# Side-chain swaps in a minibinder for a Fusobacterium DUF2628 protein

The target, a DUF2628 domain-containing protein from Fusobacterium: MDTKLYENQEILEAYIGTPDKIEWYKKTFESYNVNGIEKFSWNWSWYSFFFPFVYLTYRKCYLEAFIIWFFQTHFFMFFSLSFPFFKPIINIIFGFLCPWLVYKKYRKSIKKIERTEKEFEIQIEMAKKLGGVNVI

The starting binder, a 66-residue minibinder: SLMKKLLKIDFATQKEFDKLRKTLLKIKKNGGSKASEKDLKEIKKILTRIIELSEEMFEAMVEASQ

The two are predicted to dock like this:
């Protein structure tokens, strides 16, 4: 039987690391996996809508957080002078986009774990280290 | 902490963009033809600082990701 590591529930729980959010992420990540194919699905996050930079940094999506931060600070400046409603529209996009970016990082992290370690208990410890949240 | 450092860089960057916005609005209010050498020098200084802050944010993110 061909069991994919990224579908393993213990790996997912170890990666997410926040007990109150595990069920939401399980449901959300399942919506992105269509018969083993990564497909975008519409999943909303209010935290991502209001604070996309903080959300992505909290989930250790640092490259994505930098890109979004750079876009918001630099690109928004030029557009806000001409388009006052640009920010709410972009934030709606982030509300749907950021959970997908966390999923993409999850899949990339699991690939790294599969390539590096074979023993499941070590894979769990790697998932906890690569995932989790940024502590303030 | 990492989050506190990143938020400080973010806040400083927003302040520089606020300065830029104020300077550009000042030039626009004066009809554009009154853009002084002082105003243009101020814009260059602000843009230089924004570039430096963006580099600092990138470096902080790279360090955090390892």
């Amino acid at each position: 039987m061909d069991t994919k590591l990224y579908e393993n529930q213990e790996i997912l729980e170890a990666y997410i690391g926040t007990p109150d959010k595990i069920e939401w992420y399980k449901k959300t990540f399942e919506s992105y996996n269509v018969n083993g194919i990564e497909k975008f699905s519409w999943n909303w996050s209010w935290y991502s809508f209001f604070f996309p930079f903080v959300y992505l940094t909290y989930r250790k999506c640092y490259l994505e957080a930098f890109i979004i931060w750079f876009f918001q600070t630099h690109f928004f400046m030029f557009f806000s002078l001409s388009f006052p409603f640009f920010k709410p529209i972009i934030n709606i996009i982030f509300g749907f986009l950021c959970p997908w970016l966390v999923y993409k990082k999850y899949r990339k992290s699991i690939k790294k774990i599969e390539r590096t370690e074979k023993e499941f208990e070590i894979q769990i410890e790697m998932a906890k280290k690569l995932g989790g949240v940024n502590v303030i | 902490s990492l989050m506190k450092k990143l938020l400080k860089i973010d806040f400083a960057t927003q302040k520089e963009f606020d300065k830029l916005r104020k300077t550009l609005l000042k030039i626009k209010k004066n009809g554009g033809s009154k853009a002084s050498e002082k105003d243009l020098k101020e814009i260059k200084k602000i843009l230089t600082r924004i570039i430096e802050l963006s580099e600092e944010m990138f470096e902080a993110m790279v360090e955090a990701s390892q």

The site is mostly helical and rich in aromatic side chains, including target F53, Y62, F66, W69 and F70, with H74 and M77 toward one end. Two binder helices lie against it, helix 1 making contacts from L2 to R21 and helix 2 from I50 to S65.

All structures and effects on binding here are computed estimates, not measurements. Each trial applies one or more swaps to the baseline, the best binder so far, and is judged against it.

## The aromatic face and the M77 end

Trial 1. Can you tell whether M57W+A64V damages the interface?

Prediction: Yes, binding likely suffers badly. In the baseline, binder M57 lies against target F53, F66 and W69, and binder A64 against target Y62. The variant cannot be placed reliably, so its contacts are unknown. A rigid tryptophan may not fit where a flexible methionine does, though the valine could also contribute. The baseline stays.

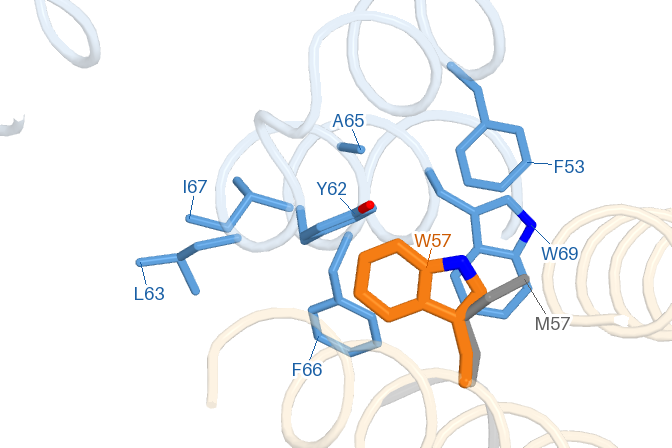
M57W, laid onto the earlier design's pose near target F53, F66 and W69, with the old side chain gray, the new one orange and target residues blue. Throughout, dashed lines are the polar contacts of just the one model drawn; some don't hold up in repeat predictions, and the text doesn't count them.

Trial 2. How would binding shift if the binder took on L20A+R21D?

Prediction: It would likely weaken. Binder L20 and R21 both rest on target M77, and neither replacement keeps a lasting contact. Binder S65 also loses target Y62. The shorter side chains probably leave the greasy methionine less covered, and neither swap is kept.

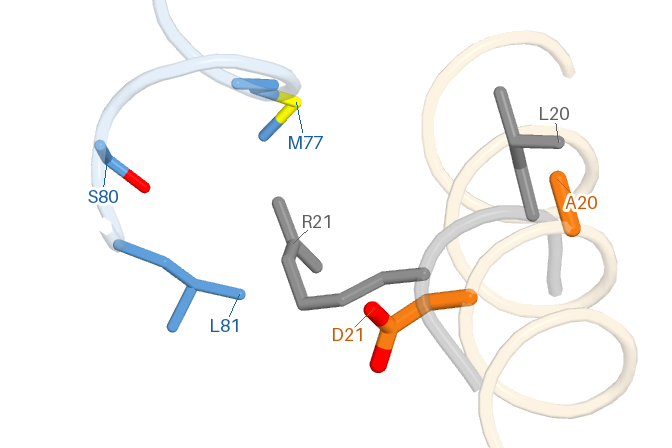
L20A+R21D beside target M77, S80 and L81.

Trial 3. Categorise R21N+S54E+S65A: affinity-enhancing, affinity-reducing or affinity-neutral?

Prediction: Likely affinity-enhancing. On helix 2, E54 keeps the serine's contacts with target W69 and F70 and its hydrogen bond to H74, and now also lies against that histidine. Binder N21 leaves target M77 and only grazes L81, while binder A65 only grazes target Y62. Binder T13 and I50 lose target T73 and H74, respectively. Glutamate's longer reach plausibly outweighs these losses, although its effect is not isolated. All three swaps enter the baseline.

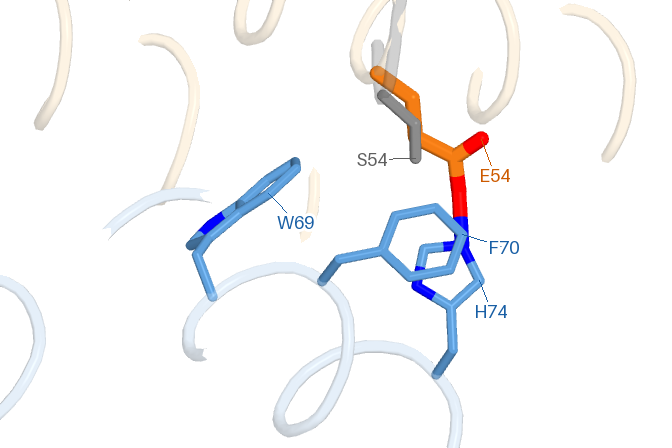
S54E with target W69, F70 and H74.

Trial 4. Is binding lost with M3Y+T13Y+E54L?

Prediction: Yes, it is expected to decline sharply. In the baseline, binder M3 meets target T57 and I136, binder T13 meets target W69, and binder E54 hydrogen-bonds to target H74. No dependable arrangement emerges for the variant. Leucine cannot make that hydrogen bond, and two tyrosines may crowd helix 1, but the causes cannot be separated. The baseline stands.

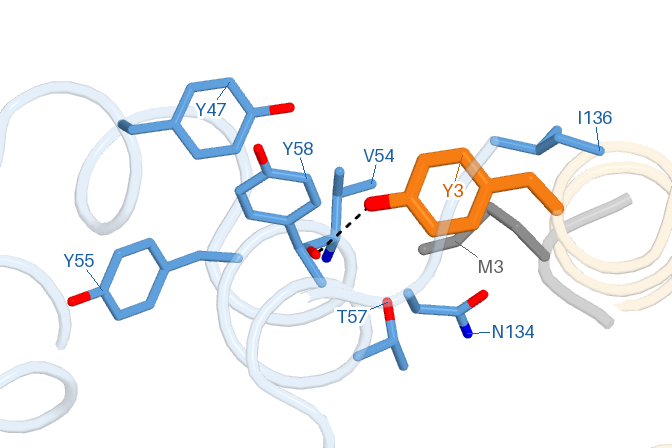
M3Y among target V54, T57, Y58 and I136.

## Helix 1 and positions outside the contact face

Trial 5. Would you say K41E damages the interface?

Prediction: Yes, binding likely suffers. Position 41 on binder helix 2 has no stable target contact as either lysine or glutamate, and binder A65 actually gains contact with target Y62. The contacts do not explain the result. Reversing a charge might disturb the binder's own stability or its longer-range electrostatics. K41 is retained.

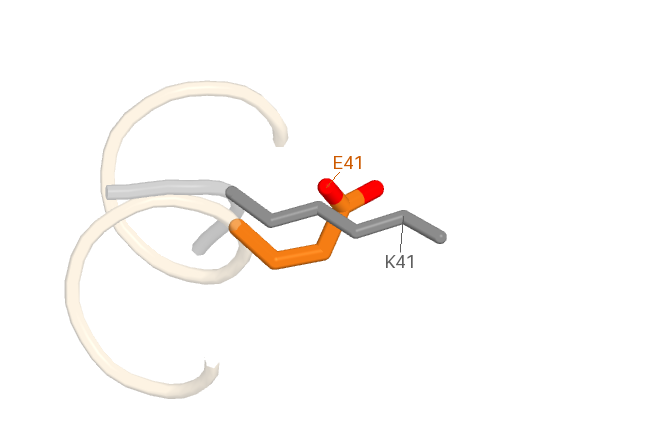
K41E, with no target residue near enough to be drawn.

Trial 6. How would binding shift with L7I+D10S+F17H?

Prediction: It would probably weaken a great deal. Binder I7 loses leucine's faint touch on target F53 and V54, while binder S10 still hydrogen-bonds to target W69. Where binder F17 lies on target T73 and H74, the histidine lies on T73 and M77 and hydrogen-bonds to the T73 backbone. Binder L6 gains target T57. These contacts hardly account for so large a drop, though partly burying a polar histidine may carry a cost. The swaps are discarded.

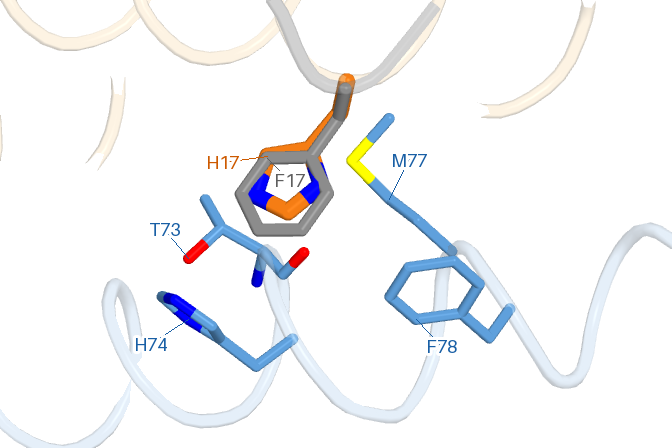
F17H near target T73, H74 and M77.

Trial 7. Is K4R+L6A affinity-enhancing, affinity-reducing or affinity-neutral?

Prediction: Affinity-enhancing, as modelled. Binder L6 only brushes target F53 and T57, whereas the smaller alanine settles against F53. Binder position 4 has no lasting contact before or after. Binder L2 gains target T57 and binder A65 gains target Y62, although binder M61 loses the target's own A65. Trimming the leucine may let helix 1 sit closer, but the arginine could share the credit. Both swaps are carried forward.

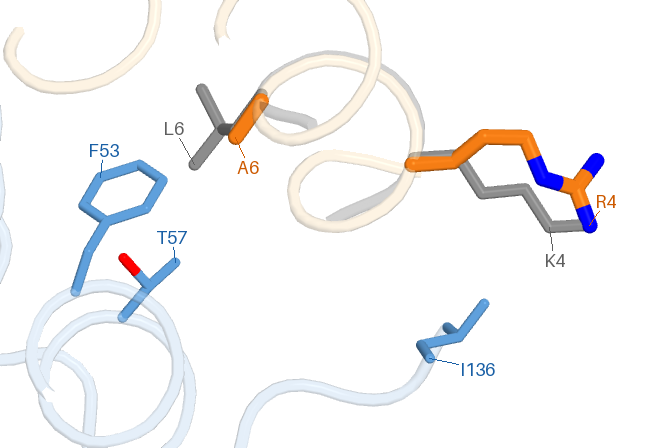
K4R+L6A with target F53, T57 and I136.

## The rim around target Y62

Trial 8. Is binding lost with A65Q?

Prediction: No, it is likely preserved. Binder A65 rests on target Y62, while glutamine only skims Y62 and L63. This position near the end of helix 2 seems exposed enough to accept a longer polar side chain. With no clear gain, the baseline keeps alanine.

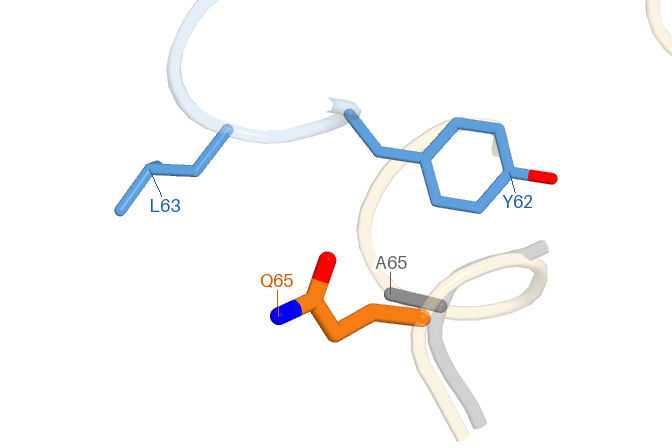
A65Q beside target Y62 and L63.

Trial 9. Can you tell whether A64G harms the interface?

Prediction: No, binding likely holds. Without its methyl group, binder position 64 scarcely reaches target Y62. Binder A65 also loses that tyrosine, and binder L2 loses target T57. These small contacts appear to contribute little, but removing them brings no benefit, so A64 stays.

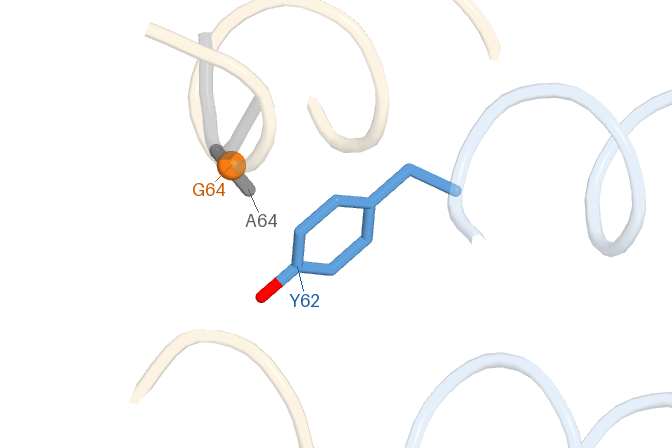
A64G next to target Y62.

Trial 10. How would binding change if the binder took on F58L+A64E+A65N?

Prediction: It would likely weaken. Binder L58 still meets target F66 and binder E64 still meets target Y62, but binder N65 keeps only a trace of alanine's contact with that tyrosine. Since positions 64 and 65 each tolerate another swap, losing the aromatic ring at 58 is a reasonable suspect, though the new charge may also matter. The baseline is unchanged.

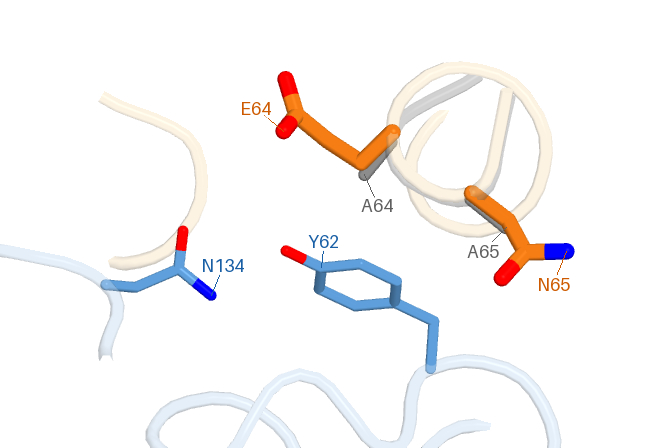
A64E+A65N near target Y62 and N134.

## Along the face from target M77 to F53

Trial 11. How would you categorise F17V: affinity-enhancing, affinity-reducing or affinity-neutral?

Prediction: Probably affinity-enhancing. On helix 1, F17 spreads over target T73, H74 and M77, whereas valine contacts only M77. Binder I50 now joins it there, and binder M61 gains target T57. Binder M3 loses target V54, and binder D10 loses its packing against target W69 while keeping the hydrogen bond. A compact hydrophobic side chain may let both helices seat better. This lone swap accounts for the gain and joins the baseline.

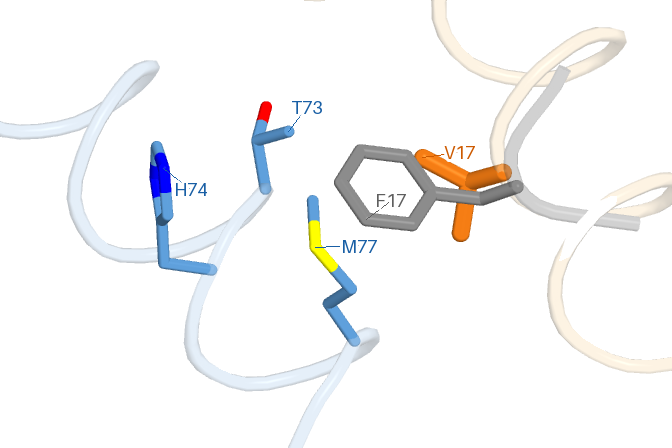
F17V with target T73, H74 and M77.

Trial 12. Is binding lost with A6Q+L53I?

Prediction: Yes, a steep decline is expected. In the baseline, binder A6 sits against target F53, and binder L53 lightly touches target W69. The variant's placement is too uncertain to give contacts. Glutamine may be too long and polar for the space alanine fills, and the β-branched isoleucine may strain helix 2. Neither is kept.

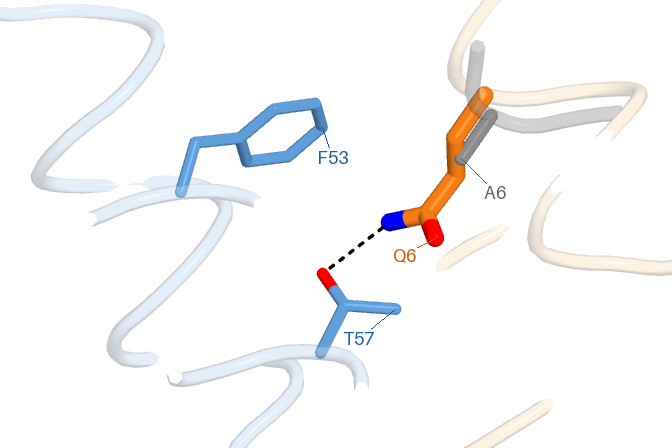
A6Q near target F53 and T57.

Trial 13. Does D10G+A65P damage the interface?

Prediction: Yes, binding likely suffers. Glycine removes the hydrogen bond from binder D10 to target W69, and proline gives up the contact with target Y62. Binder A64 also loses that tyrosine, and binder I50 loses target M77. New contacts from binder M3 to target V54, and from binder V62 to target L63 and F66, apparently do not compensate. Glycine and proline also tend to destabilise helices. The baseline remains.

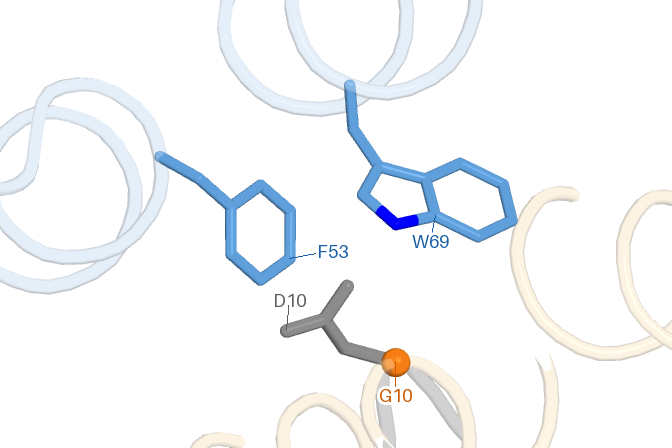
D10G beside target F53 and W69.

## Helix 2 and its neighbours on the aromatic face

Trial 14. How would binding shift with D10S+E54D+M61I?

Prediction: It would likely weaken greatly. Binder S10 and D54 preserve the hydrogen bonds to target W69 and H74. Binder M61 spans target F53, T57, Y62 and F66, but isoleucine misses T57. Binder L2 trades target Y62 for I136, binder M3 and I50 lose target T57 and M77 respectively, and the backbone of binder A64 gains a hydrogen bond to target N134. The shorter side chains may keep their partners at the expense of overall fit. None is adopted.

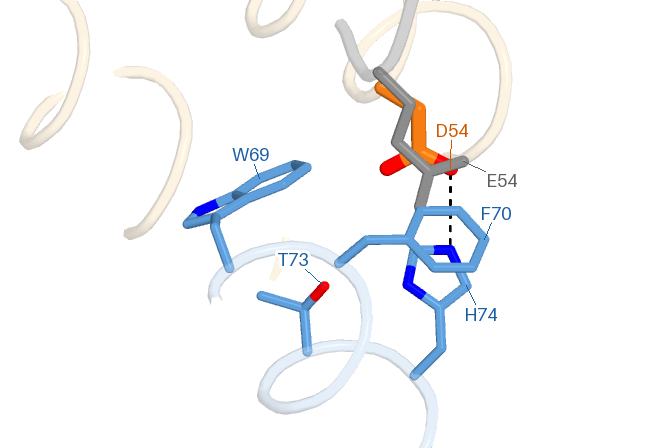
E54D with target W69, F70, T73 and H74.

Trial 15. Categorise R4Q+M61A+A64M: affinity-enhancing, affinity-reducing or affinity-neutral?

Prediction: Strongly affinity-reducing, as modelled. Of the methionine's partners, binder A61 keeps only target F66. Binder M64 still meets target Y62, and binder Q4 loses arginine's slight touch on target I136. Binder M3, L7 and D10 gain packing against target V54, F53 and W69 respectively, while binder L2 loses target Y62. A hollow left at position 61 is the likeliest cause, though it is not tested alone. The baseline stays.

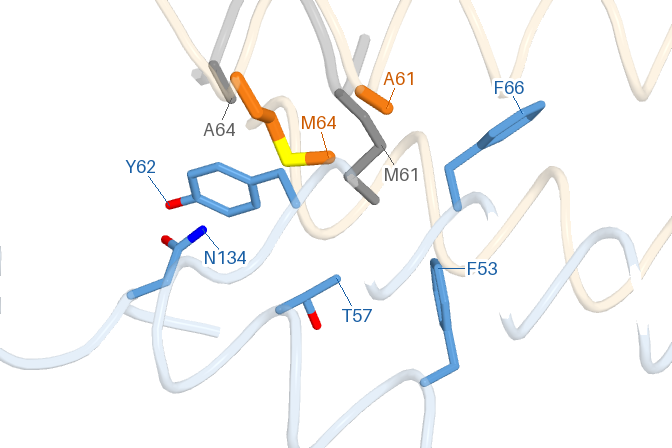
M61A+A64M among target F53, T57, Y62 and F66.

Trial 16. Is binding lost with N21L+M61I?

Prediction: Yes, it probably declines sharply. Binder N21 only skims target M77 and L81, and leucine makes fuller contact with target F76 and L81. However, binder I61 loses target F53 and T57, and binder I50 loses target M77. Every variant replacing M61 fares far worse, which suggests that its long, flexible side chain matters, although each carries other swaps too. Neither swap is kept.

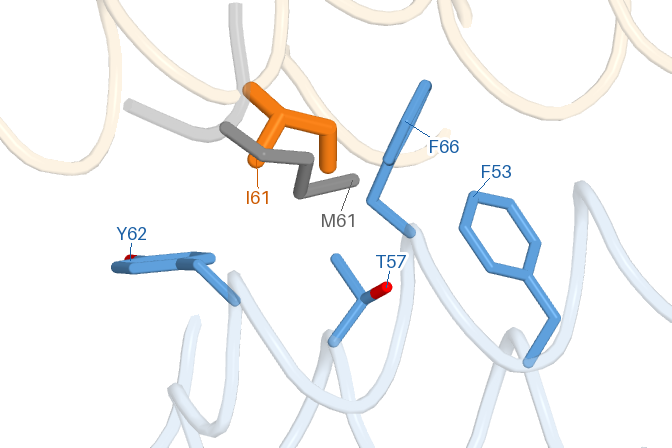
M61I with target F53, T57, Y62 and F66.

## The whole interface

The best design comes from trial 11 and carries K4R+L6A+F17V+R21N+S54E+S65A. It is predicted to bind far better than the start, with a confidently modelled interface.

Its sequence: SLMRKALKIDFATQKEVDKLNKTLLKIKKNGGSKASEKDLKEIKKILTRIIELEEEMFEAMVEAAQ

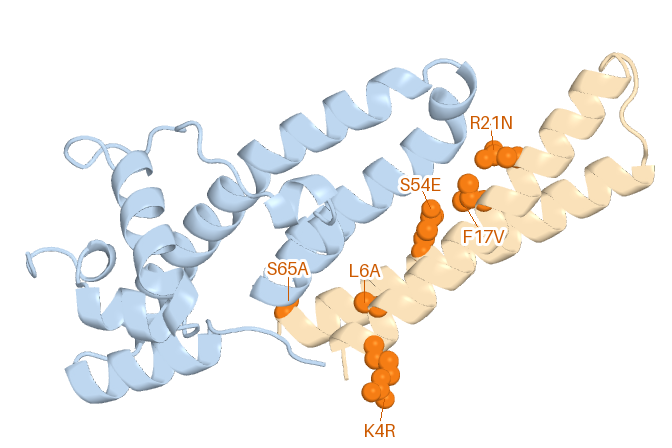
The final complex, with the target pale blue, the binder pale orange and side chains that differ from the start as orange spheres.

The predictions favor a hydrophobic centre on helix 2, with flexible methionines at binder 57 and 61 against target F53 and F66, and phenylalanine beside them at 58. They favor glutamate at binder 54, hydrogen-bonded to target H74, and keeping aspartate at binder 10 for target W69.

On helix 1, they favor alanine at 6 against target F53 and valine at 17, which covers target M77 together with binder L20 and I50. Binder L2 and M3 cover target T57, while binder 64 and 65 tolerate some variation beside target Y62.

The changes to avoid, mostly inferred from combined swaps, are extra bulk at binder 3, 6, 13 or 57, shorter side chains at 20, 54 or 61, and helix breakers at 10 and 65. The predictions also favor keeping lysine over glutamate at binder 41, even though it lies outside the contact face.